# Side-chain swaps in a minibinder against an isochorismatase-like protein

The target was an isochorismatase-like domain-containing protein from Alphaproteobacteria.

Target sequence: MATNRTNMTQDVALLLLDLQNEMVDPTGKIGKGGLAPIVAERKVLQNARRALDAARARSNPVIHVRLGFRADYADAVSVAPRISRLKEHNAAILGTWGTEFPEILAPAENELIFTKQCVNPFFNTGLLNWLLQRGVKHVVLGGVVTNLVVEATARAADDAGLAVTVLEDVCAAPSAEWHAFSIEKMLPLFATISTSPQFAA

Starting binder sequence: SDIELTEEQERKVDRFVAAGKAGDPISDDLTPEEREAIDGFTLFVSYYGPNLSASELREFAVNKIKEYLRERQ

In silico complex, binder last:
Amino acid sequence: MATNRTNMTQDVALLLLDLQNEMVDPTGKIGKGGLAPIVAERKVLQNARRALDAARARSNPVIHVRLGFRADYADAVSVAPRISRLKEHNAAILGTWGTEFPEILAPAENELIFTKQCVNPFFNTGLLNWLLQRGVKHVVLGGVVTNLVVEATARAADDAGLAVTVLEDVCAAPSAEWHAFSIEKMLPLFATISTSPQFAA
Amino acid sequence: SDIELTEEQERKVDRFVAAGKAGDPISDDLTPEEREAIDGFTLFVSYYGPNLSASELREFAVNKIKEYLRERQ
């Protein structure tokens, strides 16, 4: 029934970006190399769960975005050097644990998962069309890493006419300096900077 | 509480940093555990941090070794 959910906040969607085992778990192929300790120190997963719980309570759409490839990487189109190393390690292959989500952030049945092969989550995924089709006016972002997928998403959403909020405590970058540069100098050009407690209030 | 590294561990940190910047691990004097740590580190650096400074890379390498040492306690 279209009106049985009395949801007055359907125009706001929470997007969690690349918060997948490969990147954030201490045993993930990328996480174990350095990203997982940063995620843990900043409590990114706990902060993301706070935002997730709030979005669920309000019936805001929740979108889980992940990086994922065919096992043969035939769907990898980028020729950048970072992709070569990823292929060599067999990282982010769909159907493997690395492209699944941590239990604390496990997608609910009614939440969507969008899989991308590049940095920009709107490129060739149908995500932007889905957001616009559903009347979403405002995206709230968190994810790893701040200066890459988060910046790319914020810029693309702004270009598409969406209001953007970034939950800085739901983000992490390879260094505190890079995170601070994104949050203080770049993202405010496109977005409002907030936190998970402010979102959940 | 930070663990202080020995001079030998500091030299291993320098080699980790060099391997991370070069994209290949220095393999001939590493334990299996150190080799596994280097493999993860080089992937992380190549994917997210190829432009990290030498001091940033060193900080990661030091923290990774300290984490490893704490887990064995």

All structures and binding effects described here were computed, not measured.

## Helix 2 and its neighbours

The first candidate, with the binder swaps Y47→R/F60→W, ranked worse than the reference, meaning the best design so far, here the starting binder. Y47, on helix 2, had rested against target L67, R82 and L86, and F60, on helix 3, against target G34. No reliable pose emerged, but arginine may have been unwelcome beside the positively charged R82.

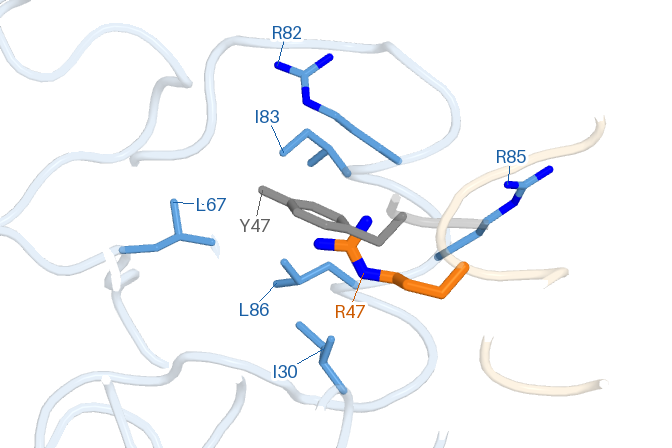
Y47→R near target L67, R82 and L86, with the old side chain gray, the new one orange and target residues blue. Throughout, dashed lines are the polar contacts of just the one model drawn; some don't hold up in repeat predictions, and the text doesn't count them.

G40→T/L43→Y also scored below the reference. On helix 2, G40 had grazed the target, while L43 had nestled among target K29, I30, R85, L86 and H89. The new side chains could not be placed with confidence, though their extra bulk may have crowded this close approach.

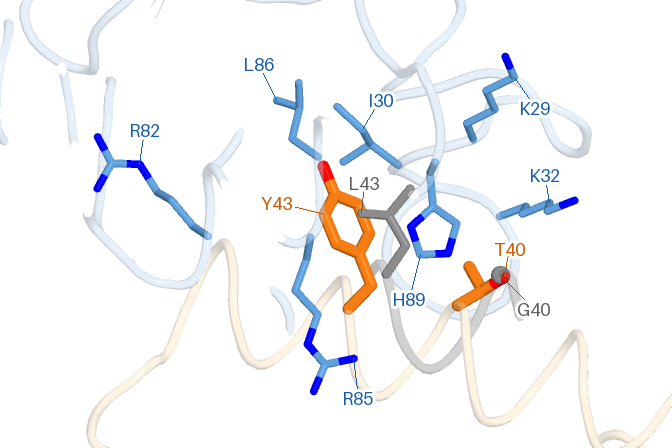
G40→T/L43→Y with target K29, I30, K32, R85, L86 and H89.

With F44→N/E56→L, the binder came out behind in the prediction. F44 had covered target I30, G33, G34, L35 and P174, a largely nonpolar patch ill suited to a small amide. On helix 3, E56 had hydrogen-bonded to target S175, which a leucine side chain cannot do. The pose was uncertain, and either loss could have mattered.

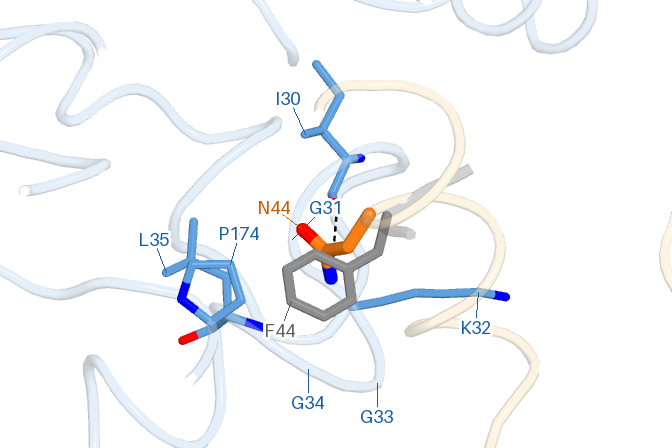
F44→N with target I30, G33, G34, L35 and P174.

The helix 2 pair F41→K/S46→W ranked worse. F41 had only brushed target G33, and S46 had lain against target R85. Tryptophan may have been too large there, but the model gave no dependable contacts to support that reading.

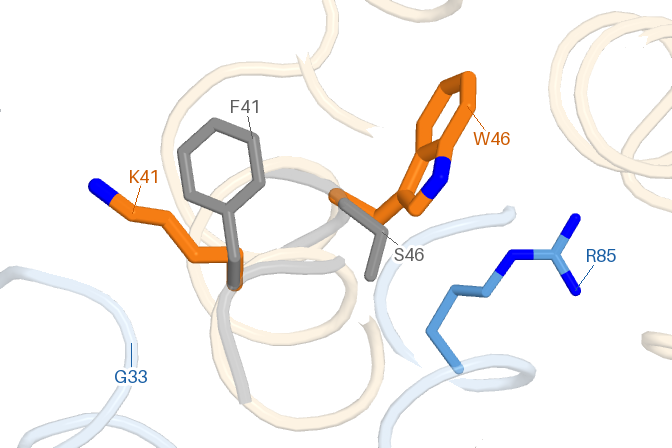
F41→K/S46→W beside target G33 and R85.

F44→N/Y47→V scored below the reference. It removed two rings from helix 2, one from the target patch around I30 and L35, the other from that around R82 and L86. The binding mode was unresolved, but the shorter side chains probably left both surfaces poorly covered.

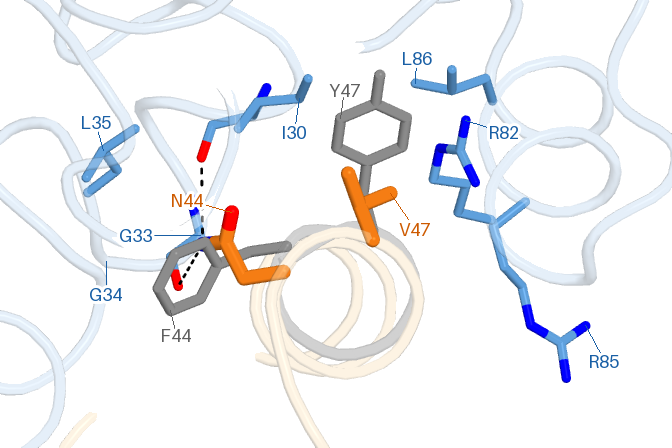
F44→N/Y47→V with target I30, L35, R82 and L86.

D39→N/F44→Y ranked about level with the reference and was not kept. The hydrogen bond between binder D39 and target H89 had involved backbone, so it may have tolerated a similar side chain, and tyrosine preserved the ring at 44. These remained inferences, since this candidate also lacked a trustworthy pose.

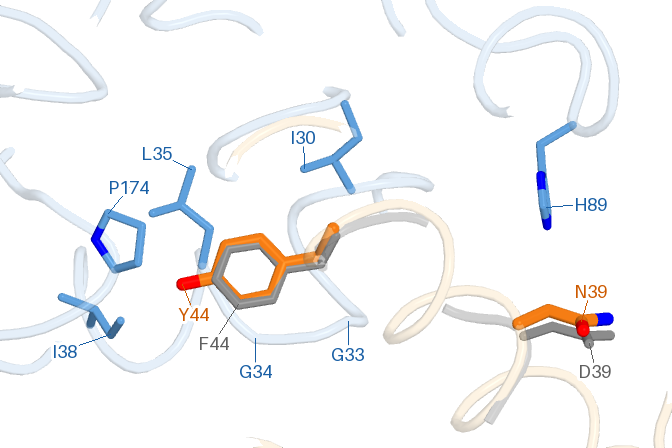
D39→N/F44→Y with target I30, L35, H89 and P174.

The candidate carrying F44→I/E67→D came out behind in the prediction. E67, on helix 3, had made no lasting target contact, so suspicion fell on position 44. Although the new geometry was unclear, branched isoleucine plausibly lay less well than a flat ring over target G33 and G34.

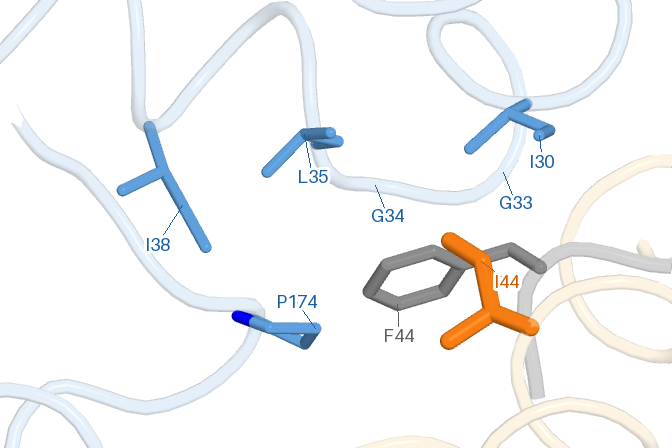
F44→I near target I30, G33, G34 and L35.

F41→M/F44→L ranked worse as well, with no settled pose. Both replacements were hydrophobic, and F41 had made only glancing contact. Alongside the other swaps at binder position 44, this suggested that aromatic shape mattered there more than greasiness alone.

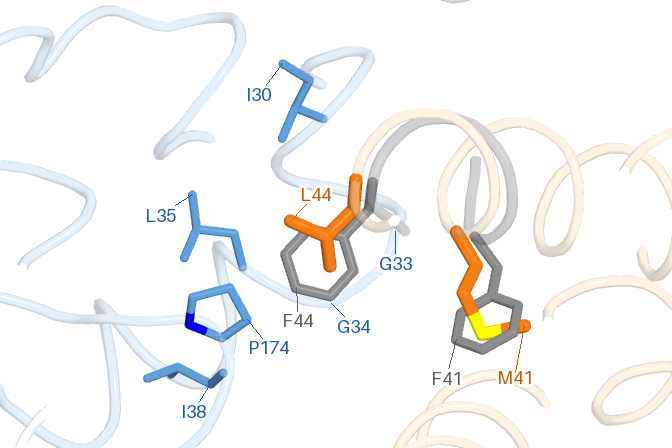
F41→M/F44→L with target G33, G34, L35 and P174.

G40→W/L43→Q scored below the reference. Tryptophan brought great bulk to where glycine had skirted target K29, K32 and G33, while glutamine put a polar group in leucine's place against target I30 and L86. Either could have upset helix 2, whose placement became uncertain.

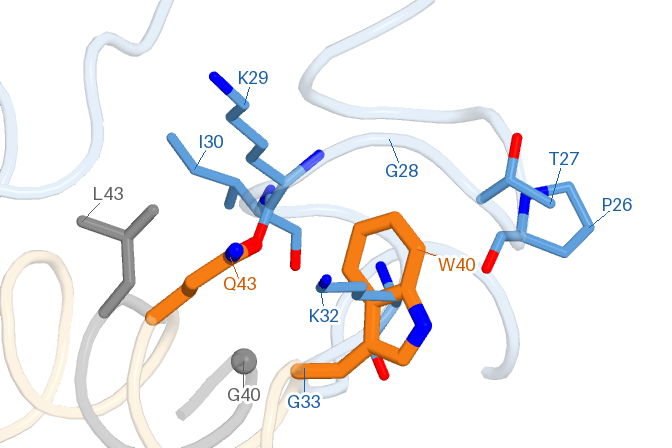
G40→W/L43→Q laid onto the earlier design's pose, near target K29, I30, K32 and G33.

D24→N/Y48→Q came out behind in the prediction. The binder's loop residue D24 had hardly reached target R85, whereas Y48 had sat among target M23, I30, L35, V145 and L148. Replacing a ring with an amide in this hydrophobic pocket was the likelier cause, though the new contacts were not reliably modelled.

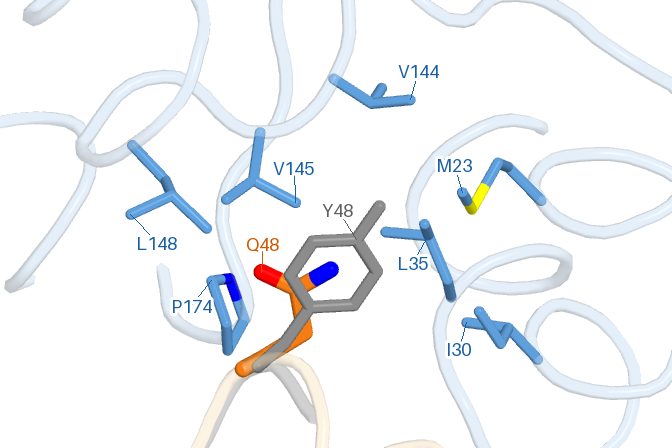
Y48→Q among target M23, I30, L35, V145 and L148.

## Helices 2 and 3 and the loop between them

N51→G/F60→H ranked far better and became the reference. In the loop, N51 had leaned on target W178, which glycine only grazed. On helix 3, F60 had met target G34, whereas histidine lay against target I38 and hydrogen-bonded to the backbone of target P174. Binder T42 also gained a hydrogen bond to target R85. A ring able to both pack and donate a hydrogen bond may have suited this site, and glycine may have eased the turn, but neither swap was tested alone.

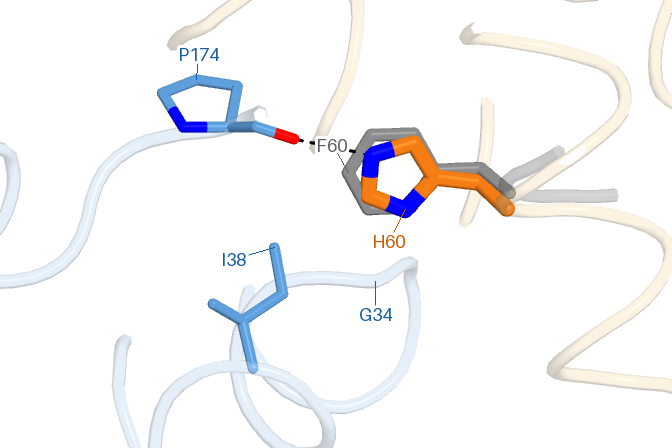
F60→H with target G34, I38 and P174.

Built on that reference, D39→S/G49→V scored far below it. D39 had shared a backbone hydrogen bond with target H89, and the loop residue G49 had just reached target W178. These contacts did not explain so large a drop, and no credible pose was found. Valine may have resisted a loop shape open to glycine.

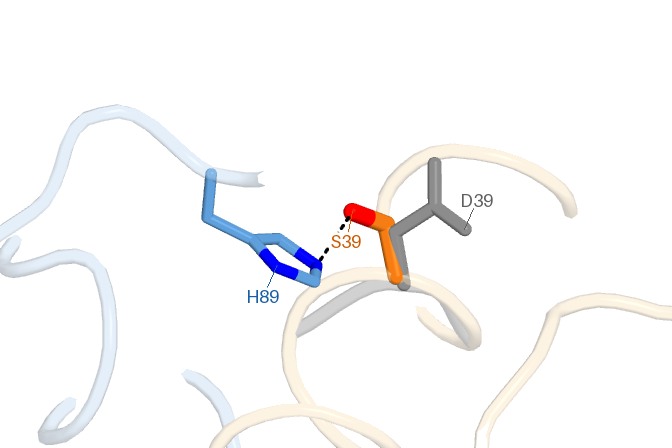
D39→S beside target H89.

F44→L/G51→V came out far behind in the prediction. Leucine again removed the ring from target G33, G34 and their neighbours, while valine put a branched side chain in the loop near target W178. With the pose in doubt, poorer packing and a stiffer turn were both plausible.

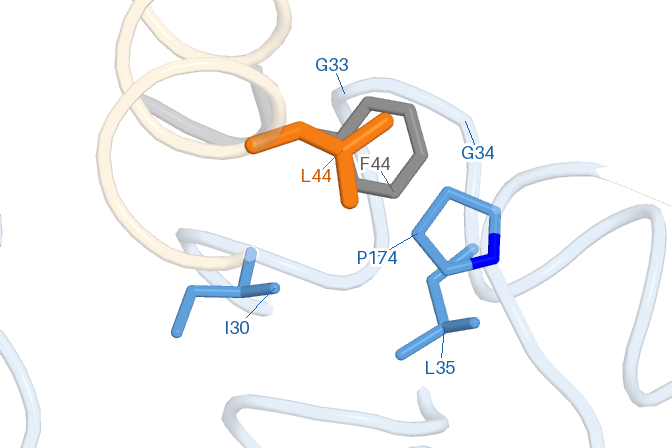
F44→L with target I30, G33, G34, L35 and P174.

Y48→V/E56→G ranked far worse and could not be positioned reliably. Valine, though nonpolar, was probably too short for the pocket reaching target M23, V145 and L148. Glycine removed the side chain that had bonded to target S175 and may have loosened helix 3. Any relief of repulsion from target E177 did not compensate.

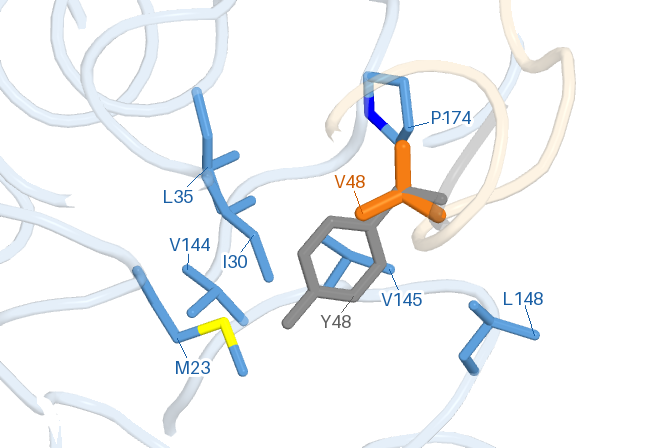
Y48→V among target M23, L35, V145 and L148.

## Around target R85 and K32

T42→I/S46→Q scored above the reference, and both helix 2 swaps were carried forward. Isoleucine gave up threonine's hydrogen bond to target R85 and found no steady contact, while glutamine lay against R85 as serine had. The contacts left the gain unexplained, although both new residues generally favor helices more than those they replaced.

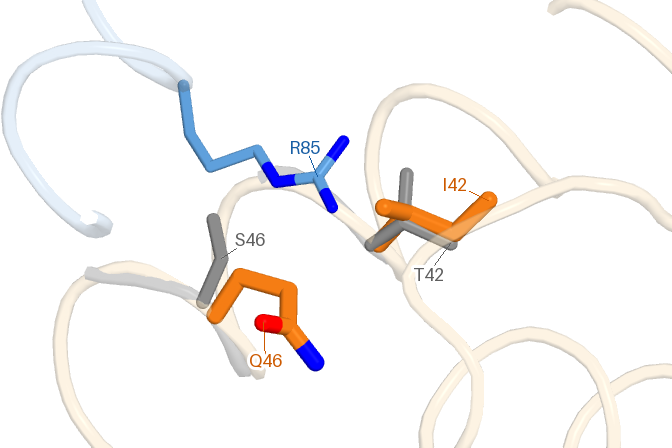
T42→I/S46→Q beside target R85.

Against this updated reference, G23→W/Y47→V ranked far worse. The binder's loop residue G23 had made a backbone hydrogen bond with target R85, and Y47 had pressed against target I30, R82 and L86. No firm pose resulted. Tryptophan may have distorted the loop, and valine probably lacked tyrosine's reach.

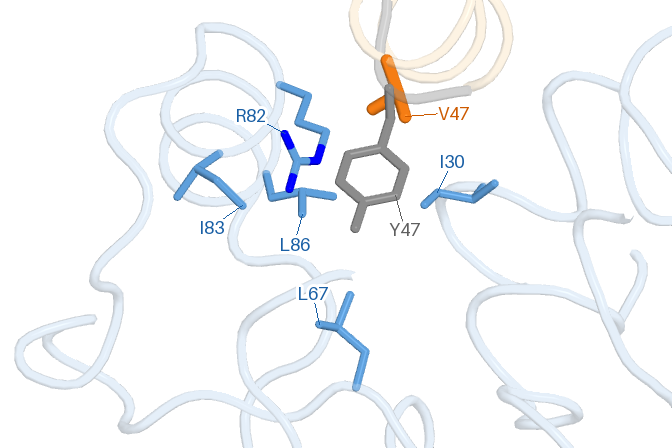
Y47→V with target I30, L67, R82 and L86.

E36→D/K64→I came out ahead in the prediction and was kept. On helix 2, aspartate preserved glutamate's salt bridge with target K32. On helix 3, lysine's hydrogen bond to the K32 backbone gave way to isoleucine packing against target G33. That nonpolar contact, or one less positive charge near K32, may have helped, as may the shorter acid.

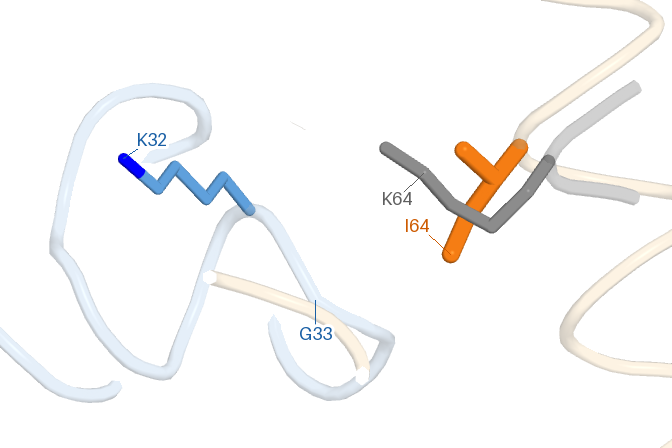
K64→I with target K32 and G33.

## The interface as a whole

The best design combined E36→D/T42→I/S46→Q/N51→G/F60→H/K64→I. It ranked far better than the starting binder, and its interface was predicted with confidence.

Final binder sequence: SDIELTEEQERKVDRFVAAGKAGDPISDDLTPEERDAIDGFILFVQYYGPGLSASELREHAVNIIKEYLRERQ

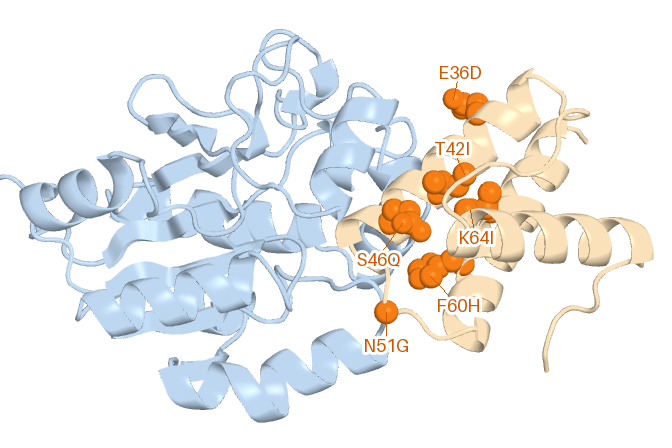
The whole final complex, with the target pale blue, the binder pale orange and side chains that differ from the start as orange spheres.

The predictions favored a hydrophobic face on binder helix 2: leucine at 43, an aromatic ring at 44 over target G33 and G34, tyrosine at 47 against target R82 and L86, and tyrosine at 48 in the nonpolar pocket. Around it they favored an acid at 36 for target K32, glutamine at 46 against target R85, histidine at 60 for the backbone of target P174, and isoleucine at 64. The binder also retained L52 against target P174 and W178, E56 bonded to target S175, and backbone hydrogen bonds at G23 and D39.

Because swaps came in pairs, each single preference remained an inference. On that footing, the predictions argued against losing the rings at binder positions 44, 47 and 48, putting tyrosine or glutamine at 43, and replacing the glycines at 23, 40, 49 and 51 with bulky or branched residues.